Designing a minibinder against a Cyanophyceae AIG2-like protein

The target is the gamma-glutamylcyclotransferase AIG2-like domain-containing protein from Cyanophyceae.

Target sequence: MAESKIKFPGEVRVFVYGTLKPGEANYQKYCAGKVKVAQRGFALGELFALPMGYPAMTLGEGQVQGHLLSFADLGILKELDDLEGYHPSRQTPENLYNRQYIEIFKIQGLCLSWAWAYFMTPEQVIQLGGVPQSDGWWSGCGIRANRCYEV

Starting binder: EEEEEEFSEEEALRFLLLKIQRFGYLYFKRRGRYSSSSSSSSLSASDKKFILRRMIKKAGFESLEEYLKYLSRPNYRRFFKRFLEEEEEEQ

The predicted pose of the binder on its target:
Amino acid sequence: MAESKIKFPGEVRVFVYGTLKPGEANYQKYCAGKVKVAQRGFALGELFALPMGYPAMTLGEGQVQGHLLSFADLGILKELDDLEGYHPSRQTPENLYNRQYIEIFKIQGLCLSWAWAYFMTPEQVIQLGGVPQSDGWWSGCGIRANRCYEV
Amino acid sequence: EEEEEEFSEEEALRFLLLKIQRFGYLYFKRRGRYSSSSSSSSLSASDKKFILRRMIKKAGFESLEEYLKYLSRPNYRRFFKRFLEEEEEEQ
Repeated sequence: MAESKIKFPGEVRVFVYGTLKPGEANYQKYCAGKVKVAQRGFALGELFALPMGYPAMTLGEGQVQGHLLSFADLGILKELDDLEGYHPSRQTPENLYNRQYIEIFKIQGLCLSWAWAYFMTPEQVIQLGGVPQSDGWWSGCGIRANRCYEV
Repeated sequence: EEEEEEFSEEEALRFLLLKIQRFGYLYFKRRGRYSSSSSSSSLSASDKKFILRRMIKKAGFESLEEYLKYLSRPNYRRFFKRFLEEEEEEQ
């Protein structure tokens, strides 16, 4: 019964769960000023913190919490693909992250939208030493006192 | 009394180099740039810089100096202490 937002031509939706979330380190550089709508939501998968200071999500049956970002310009995907080390002509193991189009849900579990999201394989996460985030939420500010040291 | 860990940029850089080597081996091996039978585990300086630059950007920092200061924070190191110990024991 709930109607999704009316989609306009050229709209691109991206689900973000790491450094691109509002309030995280990459939001201002890559997203602020370009985002038309930001909504909380979740995707199906498993979330891991990587020792390099950013997270990764794998396919799976858990819930990964994040934000659905709507952009008016398809050019955002080129910028995000570059940041995430993805190229469509490479095989999955040859990319740092791989981009997939997935369902995003509201907190109540109703489908909110479909969106692009960036994944690692379980093998990549294991080899990089990923640590599971069982509540499905990652924050660079919340890894202890990041926000406390903003001076 | 707490021990103040004087967390040097050099210690943080050593940690990053271990991760760069692990990540770079996987990344460049699959692109055909790294011999699978090489006795050397060293990446070229150019390859290390490429991987490091991407790690800095992905973590949301503008410079290596800022990134090393972040990784040097005591609470952050403790978060990954078990991972580092496990790598040492795999020998």

All structures and effects on binding described here come from computation, not from experiment.

1. The edit is Y76Q, in the binder's fifth helix, where the tyrosine lies against target P51 and G53 and hydrogen-bonds to their backbone. The variant shows essentially unchanged predicted binding, so the starting sequence remains the working design. Glutamine only grazes P51, but binder Y70 settles onto target G53 and I143, and the backbone of binder G60 bonds to target R144, which may offset the loss.

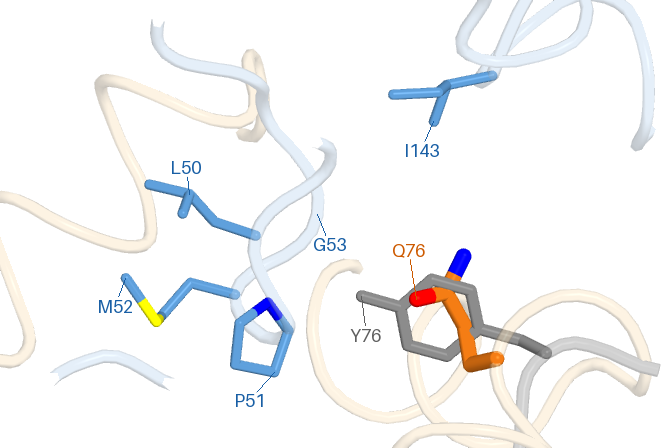
Y76Q beside target P51, G53 and I143, with the old side chain in gray, the new one in orange and target residues in blue. Dashes in these pictures mark polar contacts in a single prediction; some don't hold up in repeat predictions, and the text doesn't count them.

2. F83Y adds a hydroxyl to a fifth-helix ring that rests on target L128 and G129. With this edit, the binder is predicted to bind about as before, and F83 stays. The tyrosine contacts target G129 and V131 and hydrogen-bonds to the G129 backbone. That bond may only repay the cost of taking the hydroxyl out of water.

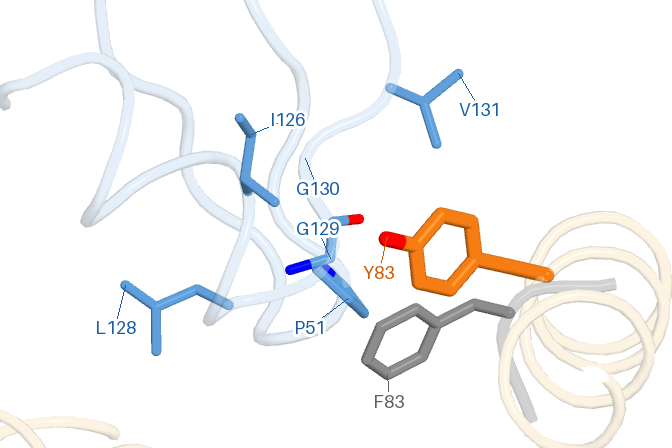
F83Y with target L128, G129 and V131.

3. This round pairs M55I, at a third-helix residue touching target M52, with R73T, at a loop residue with no lasting target contact. In the modelled complex, the variant binds about as favorably as the working design, and neither edit is kept. Isoleucine still reaches M52 and threonine stays unengaged, suggesting that either hydrophobic side chain can serve at 55.

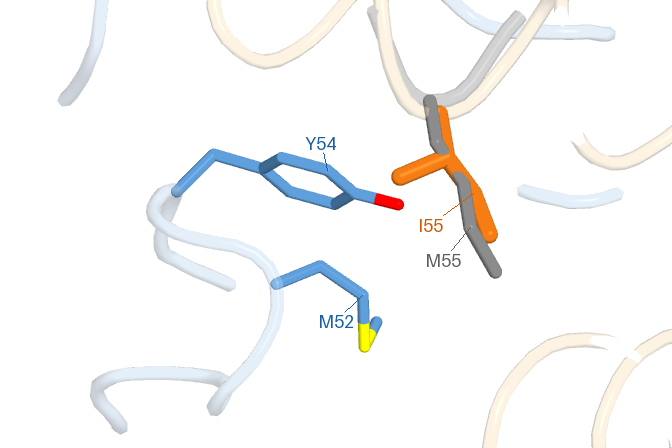
M55I next to target M52 and Y54.

4. F23I and K58Y come together. In the first helix, F23 contacts target L96 and L128. In the third, K58 lies against target Y54, E84 and Y97, forms a salt bridge with E84, and bonds through its backbone to target T19 and N26. The pair appears to disfavor binding in the prediction and is dropped. I23 retains only L96, while Y58 keeps the lysine's neighbors and adds target L83 but trades the salt bridge for a hydrogen bond. Losing the charge pair is a plausible cause, though the edits are not separated.

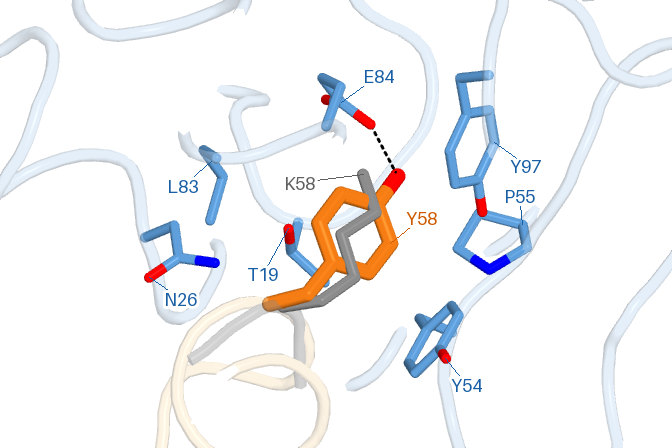
K58Y among target Y54, L83, E84 and Y97.

5. R31K changes a binder loop arginine that sits near the like charge of target R90. Predicted engagement with the target remains steady, and R31 stays. Lysine makes no lasting target contact, and binder Y27 gains a hydrogen bond to R90. Any repulsion relieved is probably small, and the position is still positive.

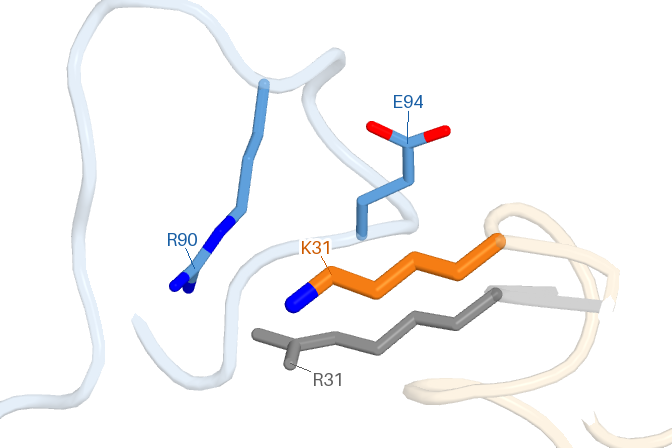
R31K near target R90 and E94.

6. K57I replaces a third-helix lysine that forms a salt bridge with target D82 and a backbone hydrogen bond with target N26. The variant shows about the same computed binding and is set aside. Isoleucine keeps the backbone bond and leans on target L83, so either the new packing compensates or the salt bridge is worth little.

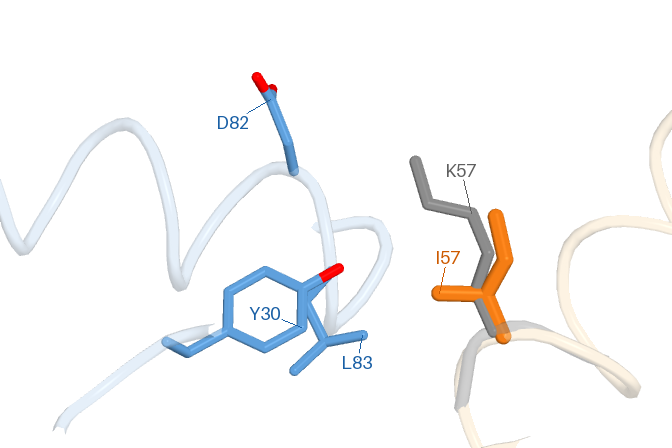
K57I with target Y30, D82 and L83.

7. K57Q puts a neutral, polar side chain in place of that same partner of target D82. The binder is again expected to bind as before, and K57 stays. Glutamine keeps only the backbone bond to target N26, without isoleucine's packing, which suggests that the salt bridge is dispensable.

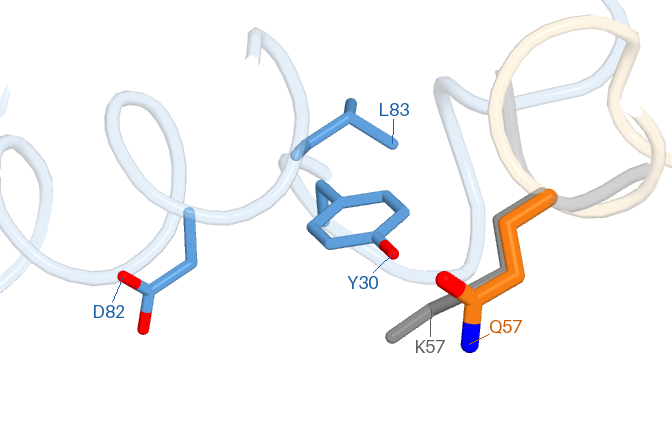
K57Q with target Y30, D82 and L83.

8. R54D is combined with F83H. Third-helix R54 hydrogen-bonds to the backbone of target D82 and touches target L96, while F83 covers target L128 and G129. In simulation, the variant binds far less favorably than the working design and is discarded. It has no reliable placement on the target, so its contacts are unknown. Aspartate may be repelled by the acidic stretch around D82, and histidine may be too polar for its patch, but neither can be singled out.

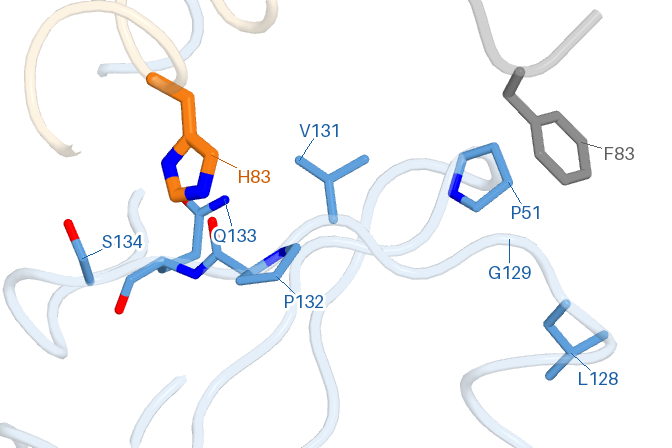
F83H, overlaid on the earlier design's pose, near target L128, G129 and V131.

9. R54L comes with E62D. The arginine contacts target D82 and L96, while E62, in a binder loop, has no steady partner. Taken together, the edits are predicted to favor binding, and both enter the working design. L54 nestles against target L83 and L96, and D62 forms a salt bridge with target K29. Elsewhere, binder Y27 bonds to target R90, and binder Y70 and F83 reach target I143 and V131, respectively. Leucine plausibly suits its nonpolar neighbors, and the shorter acid may place its charge better; either could explain the gain.

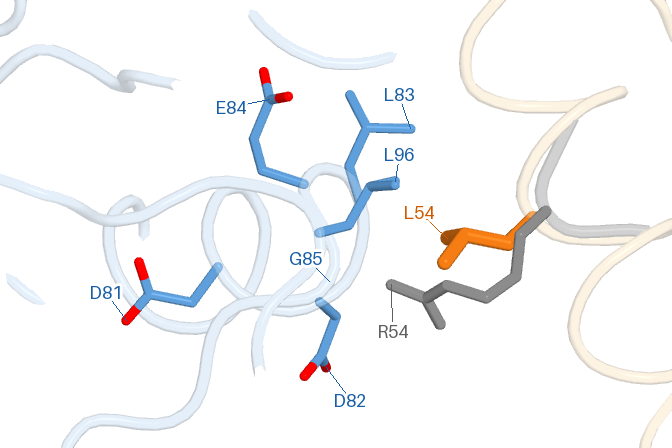
R54L beside target D82, L83 and L96.

10. Y27M alters a first-helix tyrosine that now hydrogen-bonds to target R90 and lies against target R90, E94 and N95. Modelled engagement intensifies, and M27 is carried forward. Methionine contacts just E94, while binder L26 picks up target Q124. The contacts do not readily explain the gain, although a flexible side chain may let the helix sit more comfortably.

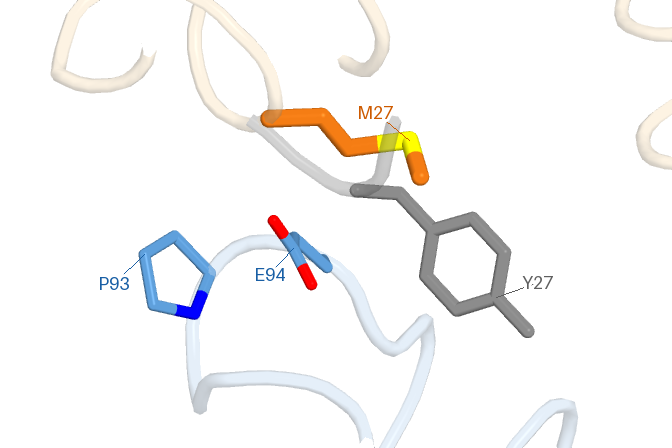
Y27M near target P93 and E94, with the earlier binder overlaid on the variant's pose.

11. A59K lengthens a third-helix alanine that brushes target T19, A25, M52, G53, Y54 and I143. The variant shows poorer predicted binding, so A59 stays. Lysine touches G53 and hydrogen-bonds to its backbone, but fitting a long, charged side chain into such close surroundings probably costs more than the bond returns.

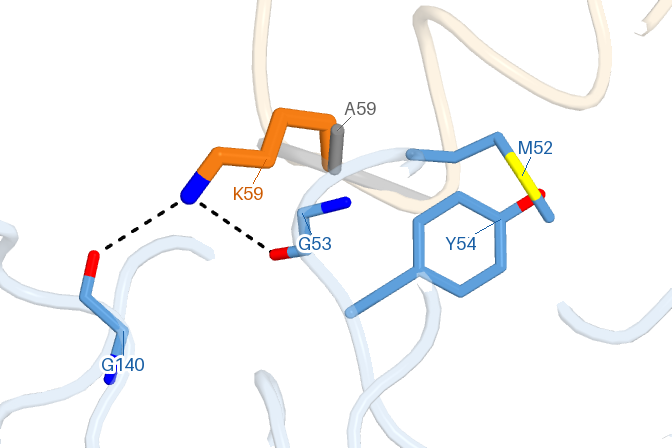
A59K beside target M52, G53 and Y54.

12. F23V and F79A each remove a binder ring. F23 currently contacts target N95 and L96, while fifth-helix F79 has no persistent contact. With both edits, the binder is predicted to bind much as before, and neither is kept. Valine only skims target L96 and L128, and alanine is unengaged. Binder R22 and L26 move onto L128, perhaps making up for the smaller residue at 23.

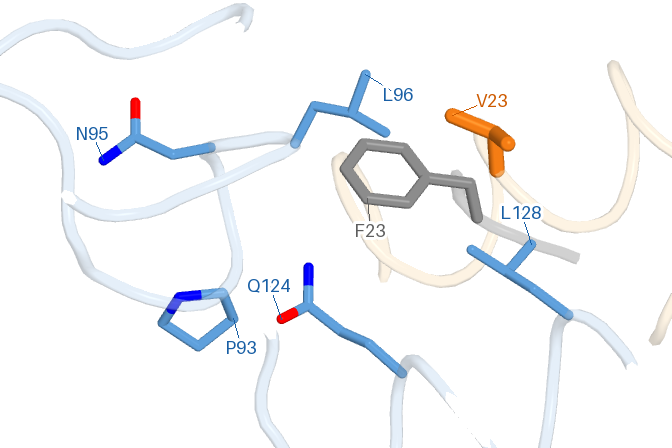
F23V with target N95, L96 and L128.

13. K57R changes a lysine whose only steady contact at this stage is its backbone bond to target N26. In the modelled complex, the variant binds about as favorably as the working design, which keeps K57. Arginine makes the same bond, as isoleucine and glutamine do, so the main chain seems to be what counts here.

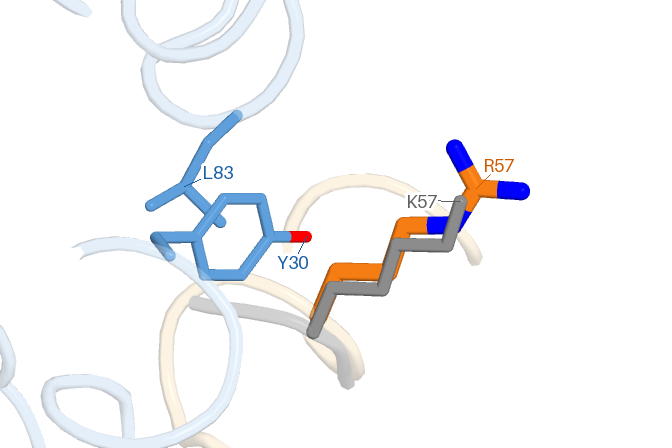
K57R near target Y30 and L83.

14. This round combines L54F, K58F and F61I. L54 now lightly touches target D82, L83, G85 and L96; K58 holds its salt bridge to target E84 beside target Y54 and Y97; and loop residue F61 rests on target I143. The set is predicted to disfavor binding strongly and is dropped. No trustworthy bound arrangement emerges. As in round 4, an aromatic ring replaces the charge at 58, making that edit a suspect, but bulk at 54 or the lost ring at 61 could also matter.

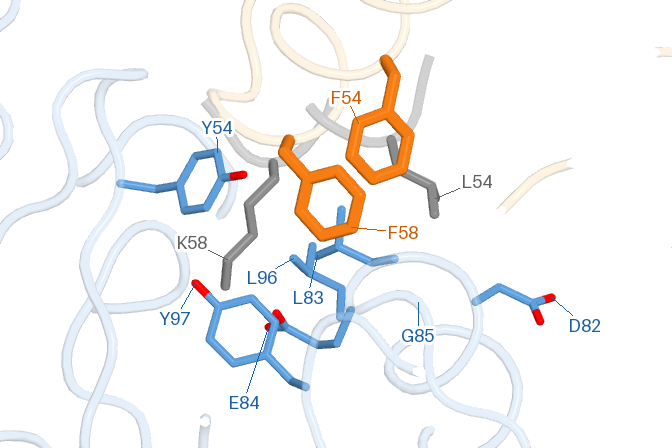
K58F and L54F among target Y54, L83, E84, L96 and Y97.

15. F15M, Y70F and F83L edit the binder's first, fourth and fifth helices. F15 touches target P51, Y70 touches target I143, and F83 touches target G129 and V131. Computed engagement strengthens, and all three edits are kept. M15 stays on P51, F70 spans I143 and target R144, and L83 holds V131, while binder R22 gains target Q127. These nonpolar replacements may fit their patches better, but their individual shares are unknown.

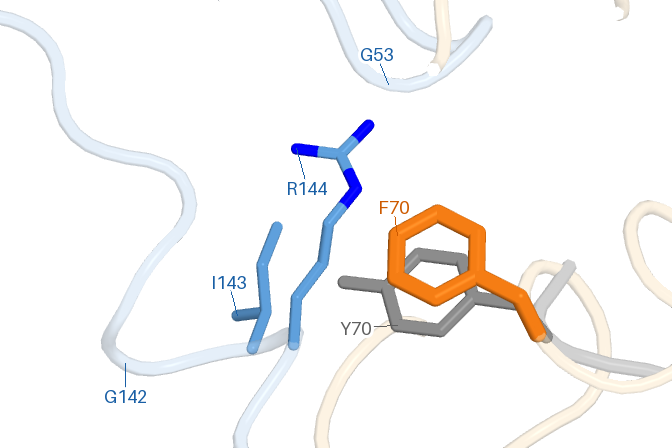
Y70F beside target I143 and R144.

The best design overall is the one from round 15. It carries F15M, Y27M, R54L, E62D, Y70F and F83L, and is predicted to bind far better than the start, with a confidently modelled interface.

Final binder: EEEEEEFSEEEALRMLLLKIQRFGYLMFKRRGRYSSSSSSSSLSASDKKFILRLMIKKAGFDSLEEYLKFLSRPNYRRFFKRLLEEEEEEQ

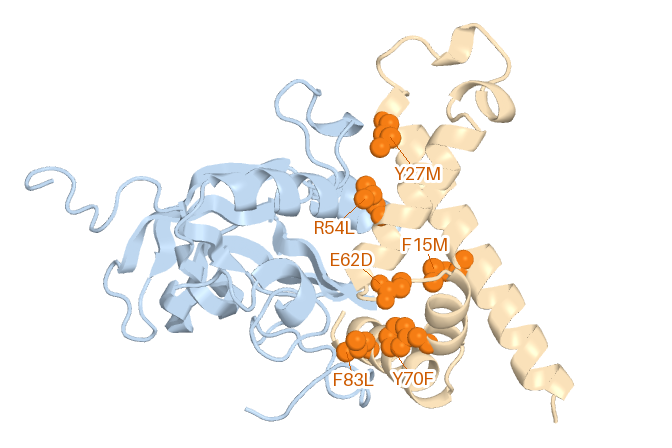
The whole final complex, with the target in pale blue, the binder in pale orange and side chains that differ from the start as orange spheres.

For this target, the predictions favor a third helix whose backbone at 57 and 58 bonds to the target's T19 and N26 loop region, with lysine at 58 paired to target E84. They favor a small residue at binder 59 and tolerate varied side chains at 57. Leucine at 54, against target L96, and aspartate at 62, opposite target K29, are favored as a pair.

Around this, the favored contacts are largely hydrophobic. Binder M15, M55, Y67, Y76 and F80 surround target P51 to G53, binder F70 covers target I143 and R144, and binder L83 meets target V131. Methionine is preferred to tyrosine at binder 27, the only gain traced to a single edit.

The predictions argue against lysine at binder 59 and, less certainly because other edits accompany them, against aromatic rings at 58, aspartate or phenylalanine at 54, and histidine at 83. An added hydrogen bond is not enough to recommend an edit, as F83Y and A59K illustrate.